Engineer: The target is a DNA binding HTH domain-containing protein from Marinomonas, possibly just one domain of it: MKAWLCGLGEEEYASVSSILTFVGVEHSTSLTAFQLPDFVVLGEAVQSFELDEMIPVVSLNQSIDIVNCSHNVWLAPLPWRSQLLSSILKEIKQLHTFPQTSGVNLNLHVRHLEALLIRQALVSTQGVVSKAAQNLQIQRTTLIEKMRRYNIDKSEF

The starting design is a 92-residue minibinder: SFMAQRRGAHRIERGILRRMASDRQNIAALQAEDAASEANGPREGETEEEQRARMRRTRRRIRMFKQILQEAKVSRRLLEIELFIAGLRAAQ

This is the structural model for those sequences.
């Protein structure tokens, strides 16, 4: 397991590096262009962070503004307690479990893509289903069925 | 076969990239709208409270498009991982 340490001061780095070394997590302040870390640790000074990848984030700053990724973010100010860290690492390991498939599940990915398209249309029309259906060039009843299938509620928009 | 799965995966990936491009365009347009609202203040006939409500709705839509963009990035990464594993199995 690899961690990228970003925006840590000297005292933060010393504490985080010592703990990560103790639990056997490889870590670096350098991000390599060809390898994705398993998670990121953001120092207290980091006020905002935008993810280009869906990488789990452990933030030392409880007030951080992370764009678009609330359920892959753990707010964990120092000092780290071993119980909390163990829970966080367990959850991160579960996110990186490879699918147990005989190949590429194309049908699942088609469903995900269709859901993205539907949500985009609903955001654009502020939850007005008839306008979203018009934008998608499908019947309103068809859109309502797909929203139900994908567990998408117009009140979310 | 693996080659058919790869062709299907590439078609889906292009679809995901188009959704990501659309999200970025929507975000940029709404961010420009938000900046203009902040700079220009209330529109004619609009109270300050109505302006703030409009700006809150714009900022909420920006967050929603950013969430959709991140979900698209995850879908692309998962597809690439599955394709990589399928390629390894096909090479056996």
């Amino acid at each position: 397991m690899k961690a990228w340490l970003c925006g840590l001061g000297e005292e933060e780095y010393a504490s985080v590096s010592s703990i990560l070394t103790f639990v056997g997590v490889e870590h670096s302040t350098s991000l390599t262009a060809f390898q994705l870390p398993d998670f990121v640790v953001l120092g207290e000074a980091v006020q905002s962070f935008e993810l280009d990848e869906m990488i789990p984030v452990v933030s030392l700053n409880q007030s951080i503004d992370i764009v678009n990724c609330s359920h892959n973010v753990w707010l964990a100010p120092l000092p780290w307690r071993s119980q909390l860290l163990s829970s966080i690492l367990k959850e991160i390991k579960q996110l990186h479990t490879f699918p147990q498939t005989s190949g590429v599940n194309l049908n699942l990915h088609v469903r995900h893509l269709e859901a993205l398209l539907i949500r985009q249309a609903l955001v654009s029309t502020q939850g007005v289903v008839s306008k979203a259906a018009q934008n998608l060039q499908i019947q309103r009843t068809t859109l309502i069925e797909k929203m139900r299938r994908y567990n998408i509620d117009k009140s979310e928009f | 076969s693996f080659m058919a799965q790869r062709r299907g995966a590439h078609r889906i990936e292009r679809g995901i990239l188009r959704r990501m491009a659309s999200d970025r365009q929507n975000i940029a347009a709404l961010q420009a709208e938000d900046a203009a609202s902040e700079a220009n203040g209330p529109r004619e006939g609009e109270t300050e409270e109505e302006q703030r409500a409009r700006m809150r709705r714009t900022r909420r839509r920006i967050r929603m498009f950013k969430q959709i963009l991140q979900e698209a990035k995850v879908s692309r990464r998962l597809l690439e991982i599955e394709l990589f594993i399928a390629g390894l199995r096909a090479a056996q």

How does it sit on the target?

Analyst: Every structure here is modelled, and every verdict on binding is a prediction from that model, not a measurement. The binder lays two helices against a target helix and nearby loops. From helix 1, Ile12 meets target Leu106, His109 and Val110, while Arg19 and Asp23 hydrogen-bond to target Gln120. From helix 2, Met64 and Phe65 gather around target Val123, Ile68 lies against target Arg119 and Gln120, and Glu71 forms a salt bridge with that arginine. Further along, binder Leu79 and Glu82 both meet target His109.

Engineer: What does Leu78 to Asn do in helix 2?

Analyst: Computed binding goes up, and this variant becomes the working design. Leucine and the more polar asparagine both only graze target His109, so local contacts do not explain the gain. Binder Ile81 newly rests against target His71, which may contribute.

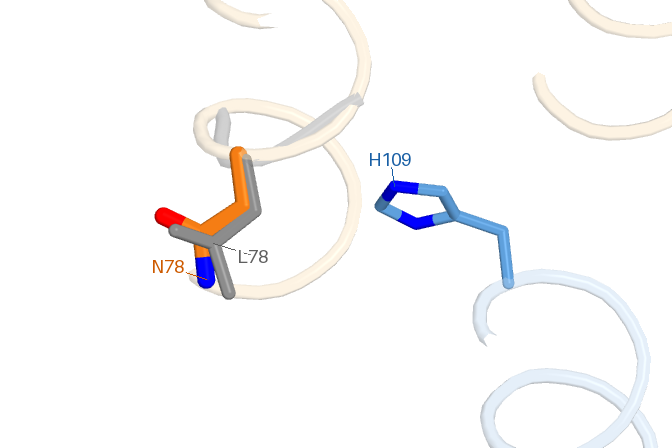
Leu78 to Asn near target His109, with the old binder laid onto the new pose, the old side chain gray, the new one orange and target residues blue. The close-ups each come from a single predicted structure, whose polar contacts are dashed; the description keeps to bonds found in a majority of the models.

Engineer: And Ile68 to Arg, in the same helix?

Analyst: Computed binding goes down sharply. In the working design, isoleucine nestles against target Arg119 and Val123, whereas the variant has no reliable pose. A long, positive side chain plausibly suits neither the neighbouring charge nor the nonpolar valine.

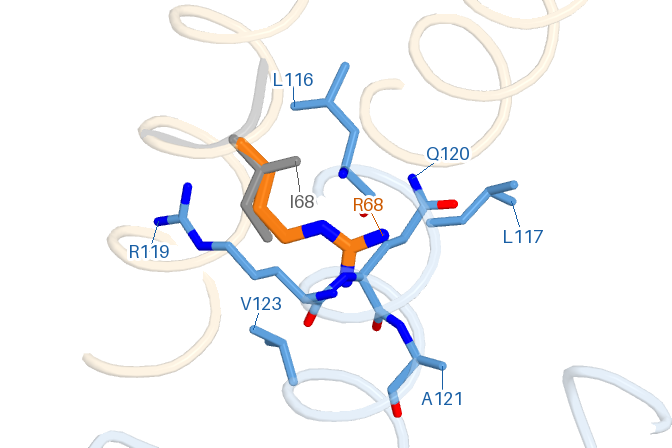
Ile68 to Arg, overlaid on the earlier pose, with target Leu116, Arg119, Gln120 and Val123.

Engineer: How does Glu82 to Leu fare, further along helix 2?

Analyst: It sends computed binding far down. Glutamate touches target Val104 and hydrogen-bonds to target His109 and the Asn105 backbone. Leucine still touches His109, but its side chain can make neither bond, and the pose shifts. This site appears to need a polar partner.

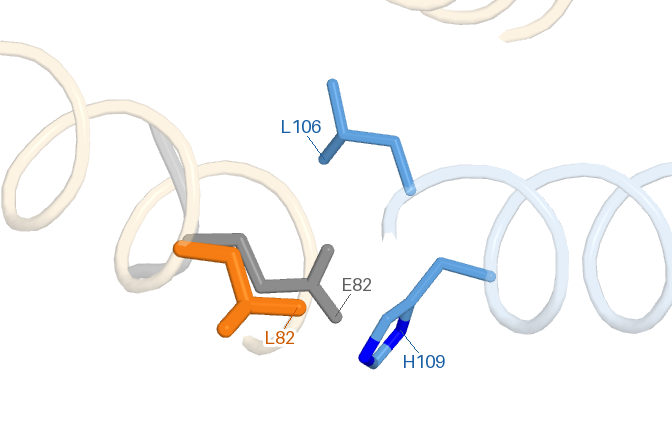
Glu82 to Leu beside target Leu106 and His109, with the old binder laid onto the new pose.

Engineer: What about Ile12 to Leu in helix 1?

Analyst: Computed binding goes down a long way. Leucine keeps target Val110 but trades Leu106 and His109 for Leu113, and binder Ala72 loses target Leu116. The two side chains are the same size and differ in where they branch, so shape probably matters here.

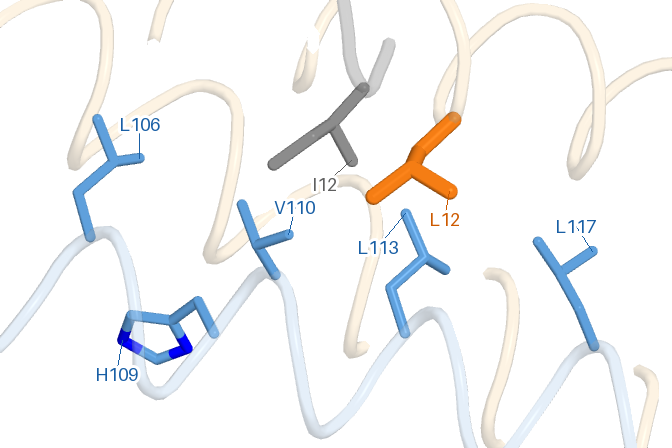
Ile12 to Leu among target Leu106, His109, Val110 and Leu113.

Engineer: What happens with Ile68 to His?

Analyst: Computed binding goes down steeply, and the binder cannot be placed with confidence. A flat, polar ring is probably a poor replacement for isoleucine's branched hydrocarbon against target Arg119 and Val123.

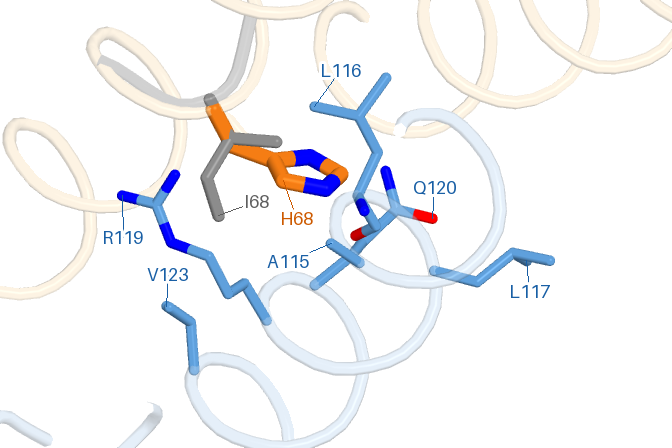
Ile68 to His, overlaid on the earlier pose, with target Leu116, Arg119 and Val123.

Engineer: Suppose helix 2 takes both Arg77 to Phe and Glu82 to Thr.

Analyst: Together they bring computed binding far down, leaving no dependable pose. Arg77 only brushes target Ile66 and Cys69, while threonine may be too short to reproduce Glu82's hydrogen bonds. That fits the leucine result at position 82, but the two substitutions' effects cannot be separated.

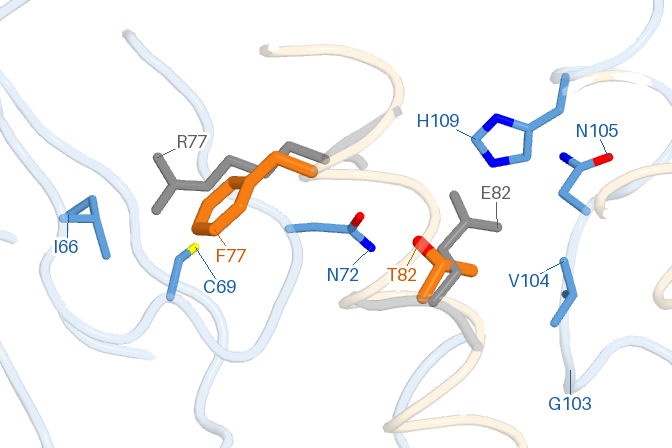
Arg77 to Phe and Glu82 to Thr, overlaid on the earlier pose, with target Ile66, Cys69, Asn105 and His109.

Engineer: And Leu79 to Ala, also in helix 2?

Analyst: Computed binding goes down heavily. Leucine leans on target His109, and with alanine the pose becomes uncertain. A lone methyl group likely cannot reach far enough to supply that packing.

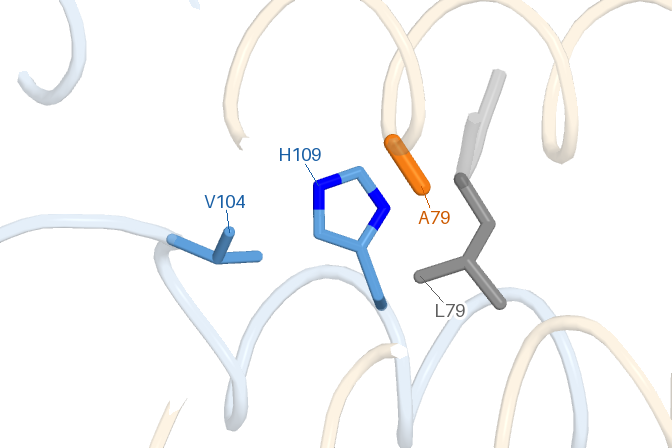
Leu79 to Ala near target Val104 and His109.

Engineer: What does Arg89 to Gly do, near the end of helix 2?

Analyst: Computed binding holds about level, so the working design keeps arginine. It skims target Ser102 and Gly103, and glycine skims Thr101, so there seems little to lose. Binder Ile12 also exchanges its usual partners for target Leu113 and Leu117, a warning that changed contacts alone do not explain the cost of leucine at position 12.

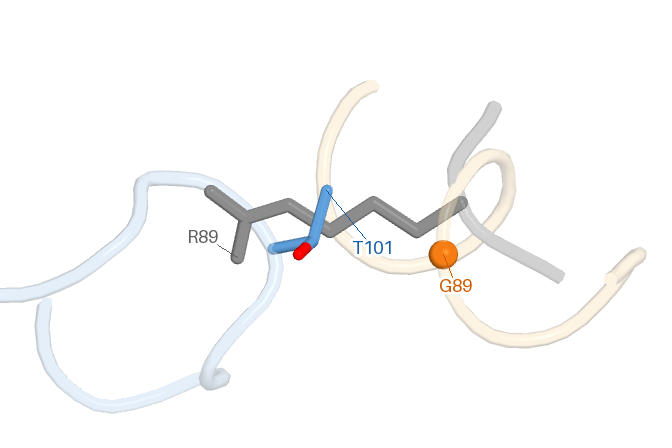
Arg89 to Gly near target Thr101, with the old binder laid onto the new pose.

Engineer: How about Leu79 to Tyr?

Analyst: Computed binding goes down by a wide margin. Tyrosine keeps target His109 and adds Val104, while binder Phe65 loses target Ser124. Those contacts do not readily explain the drop. With alanine also costly, the position seems to favor a medium-sized aliphatic side chain.

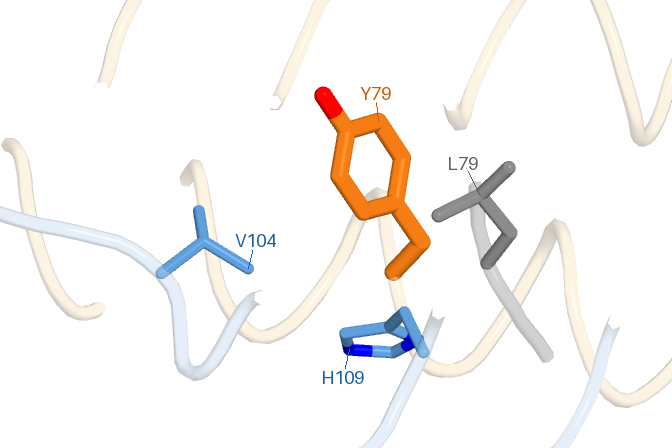
Leu79 to Tyr beside target Val104 and His109.

Engineer: In helix 1, what comes of Ala9 to Leu?

Analyst: Computed binding is essentially unchanged, and alanine stays. It scarcely reaches target Leu106, whereas leucine presses against target Val104, Leu106 and His109. Losses elsewhere, including binder Arg61's contact with target Gln126, may offset the added nonpolar packing.

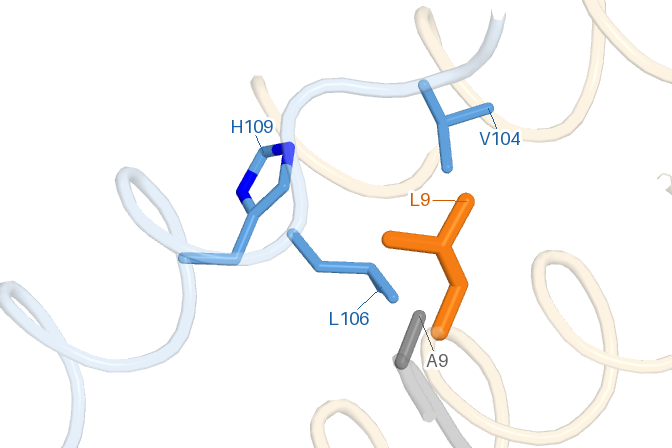
Ala9 to Leu with target Val104, Leu106 and His109.

Engineer: And Gln5 to Tyr, a turn earlier?

Analyst: Computed binding stays about where it is, so the substitution is not kept. Glutamine touches target Val104 in the working design, and the aromatic ring meets Leu106 instead, perhaps an even trade. Binder Glu82 swaps its bond to the target Asn105 backbone for one to target Asn72.

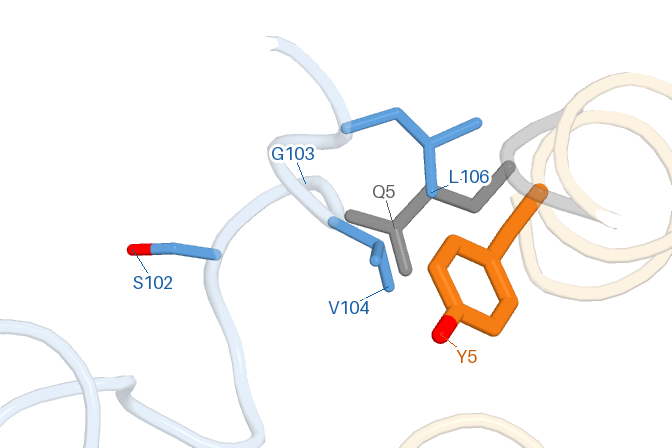
Gln5 to Tyr near target Gly103, Val104 and Leu106.

Engineer: What is the effect of Ile12 to Met?

Analyst: Computed binding goes down, though less than with leucine. Methionine retains target His109 and Val110 but loses Leu106. Its flexible chain may adapt better than leucine's without matching the fit of isoleucine, which branches right next to the backbone.

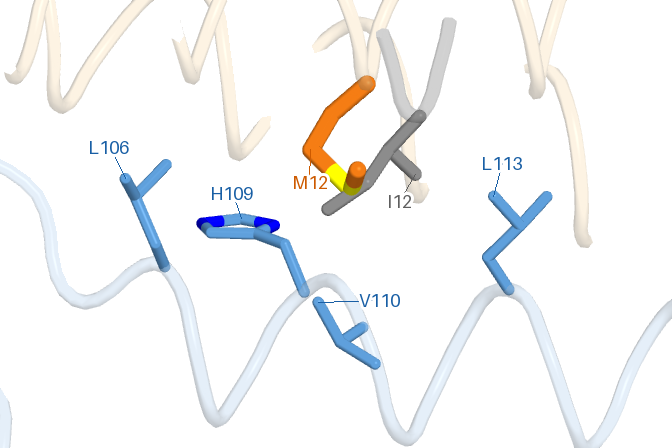
Ile12 to Met among target Leu106, His109, Val110 and Leu113.

Engineer: How does Ile68 to Gln compare?

Analyst: Computed binding goes far down, and no trustworthy pose emerges. Glutamine is uncharged, so repulsion cannot be the whole story at this position. Arginine, histidine and glutamine all put polar groups where compact, nonpolar packing against target Arg119 and Val123 seems preferred.

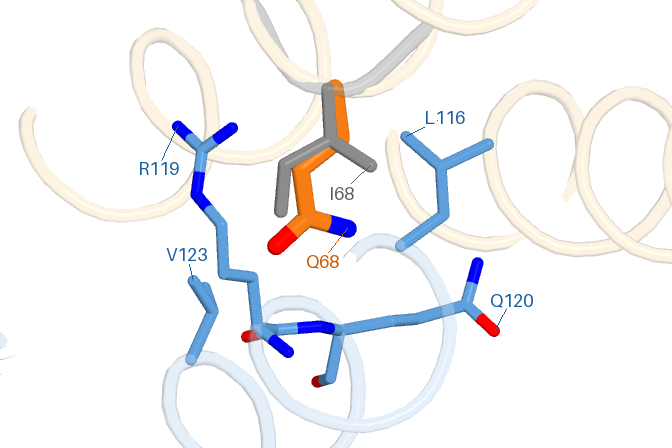
Ile68 to Gln, overlaid on the earlier pose, with target Leu116, Arg119, Gln120 and Val123.

Engineer: What about Arg19 to Leu together with Asp23 to Leu, in helix 1?

Analyst: With this pair computed binding goes up, and both join Asn78 in the working design. Arg19 touches target Leu117, and both old residues hydrogen-bond to target Gln120. In their place, Leu19 spreads across target Leu113, Leu116, Leu117 and Gln120, and Leu23 rests on Gln120. Binder Ser22 now gives that glutamine a hydrogen bond, and binder Ile68 gains target Leu116. Covering the leucine-rich patch while keeping a polar partner for the glutamine plausibly helps, although neither substitution can be credited alone.

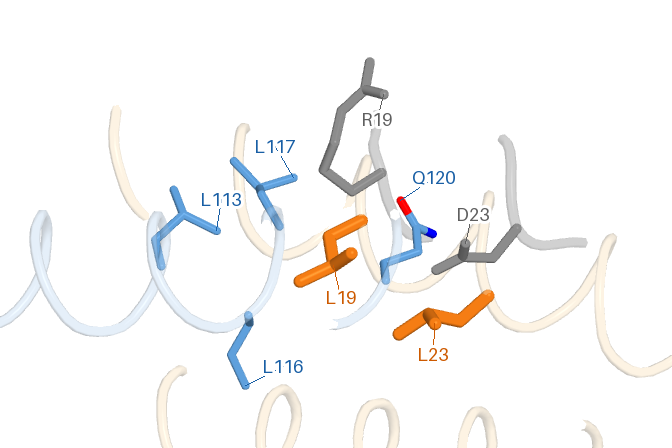
Arg19 to Leu and Asp23 to Leu against target Leu113, Leu116, Leu117 and Gln120.

Engineer: And Leu19 to Trp with Ile68 to Val, one in each helix?

Analyst: That takes computed binding down sharply. Tryptophan keeps leucine's partners and adds a hydrogen bond to target Gln120, while binder Ser22 loses its own. The shorter valine hardly reaches target Leu116 and Arg119, which isoleucine sits against. Crowding at position 19, loose packing at 68, or both could be responsible.

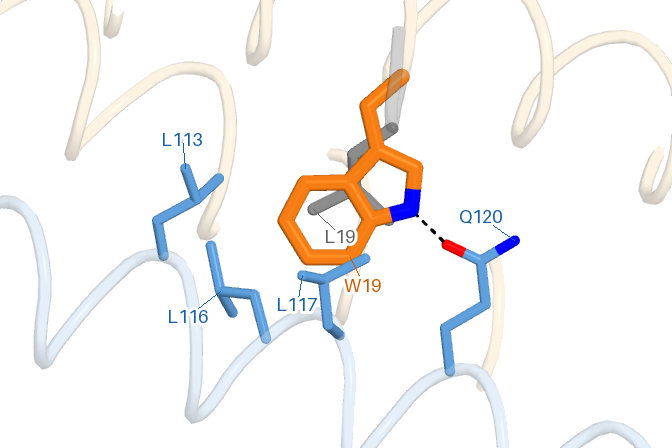
Leu19 to Trp with target Leu113, Leu116, Leu117 and Gln120.

Engineer: What does Ile85 to Leu do, late in helix 2?

Analyst: Computed binding barely moves, and isoleucine remains. Either side chain lies against target Met54. This nonpolar contact apparently tolerates the same change in branching that is so costly at binder position 12.

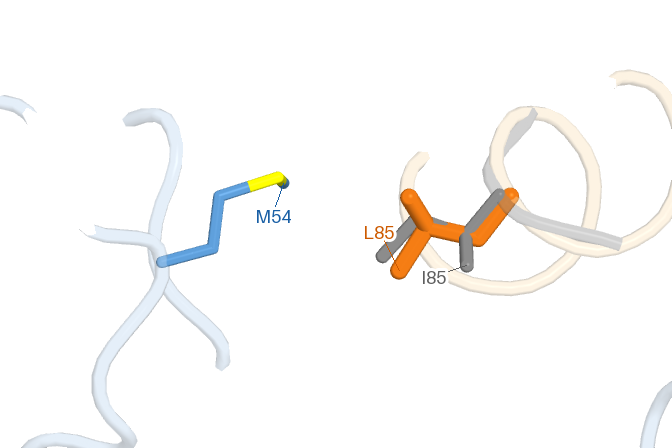
Ile85 to Leu beside target Met54.

Engineer: How does Glu80 to Met fare in that helix?

Analyst: Computed binding goes up, so methionine enters the working design. Neither residue has a lasting contact with the target, which suggests an indirect effect. The pose shifts, and binder Glu82 regains its bond to the target Asn105 backbone, lost when Leu19 and Leu23 came in. Meanwhile, binder Gln70 and Val74 give up contacts with the target stretch from Gln62 to Ile66. Removing a negative charge may favor this seating, but the contacts do not settle the cause.

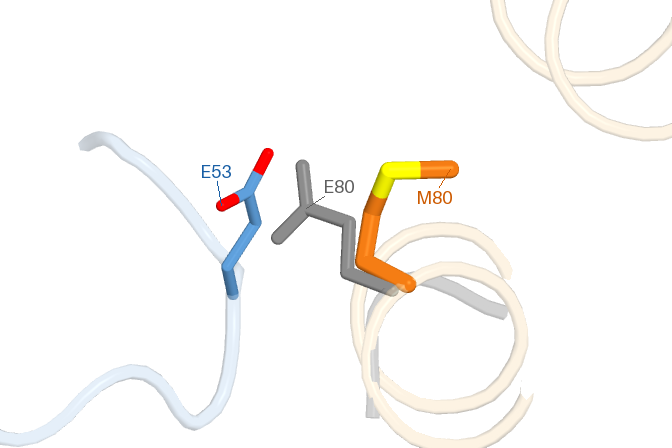
Glu80 to Met with target Glu53, the old binder laid onto the new pose.

Engineer: And Arg24 to Met, in helix 1?

Analyst: Computed binding is much the same, so arginine stays. It has no consistent target partner, while methionine finds the nonpolar target Val67 as the pose shifts. The added contact brings no clear predicted benefit.

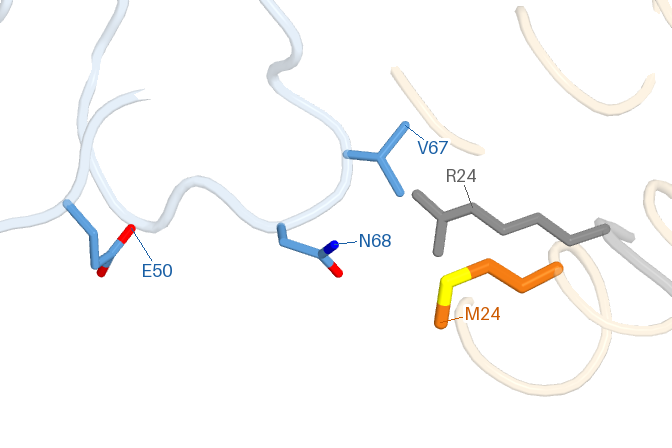
Arg24 to Met near target Glu50, Val67 and Asn68.

Engineer: Which design ranks best overall?

Analyst: The one carrying Leu78 to Asn, Arg19 to Leu, Asp23 to Leu and Glu80 to Met. Its computed binding is far above the starting design's, and its interface is predicted with confidence. Its sequence is: SFMAQRRGAHRIERGILRLMASLRQNIAALQAEDAASEANGPREGETEEEQRARMRRTRRRIRMFKQILQEAKVSRRNLMIELFIAGLRAAQ

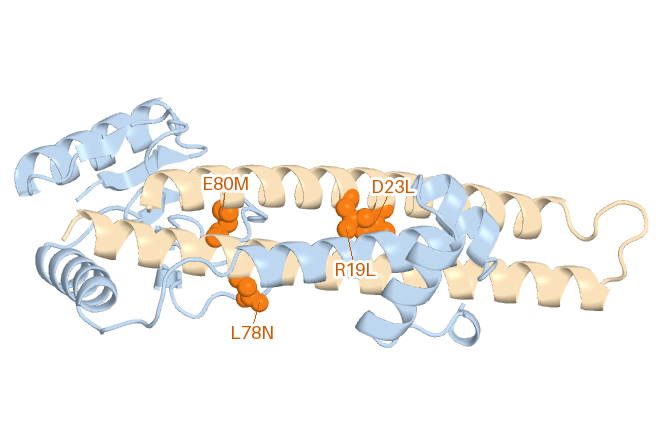
The whole final complex, with the target pale blue, the binder pale orange and side chains that differ from the start as orange spheres.

Engineer: So what does this target want from a binder?

Analyst: The predictions favor closely fitted aliphatic side chains along the target helix. That means isoleucine at binder position 12 against target Leu106, His109 and Val110, isoleucine at 68 against target Leu116 and Arg119, and leucine at 79 against target His109. They also favor leucines at 19 and 23 as a pair, covering the target's leucine patch and Gln120.

Among polar residues, they favor glutamate at binder position 82, bonded to target His109 and the Asn105 backbone. Binder Asn78 and Met80 are preferred too, apparently for indirect reasons. Binder Ser22, Arg60, Met64, Phe65 and Glu71 also line the modelled interface, though no variant tests them.

The changes to avoid are polar side chains at 68, leucine or methionine at 12, a much smaller or bulkier residue at 79, loss of the glutamate at 82, and tryptophan at 19 combined with valine at 68. The substitutions at 5, 9, 24, 85 and 89 make little difference. Computed binding seems to depend more on shape and chemistry at the central positions than on extra contacts around them.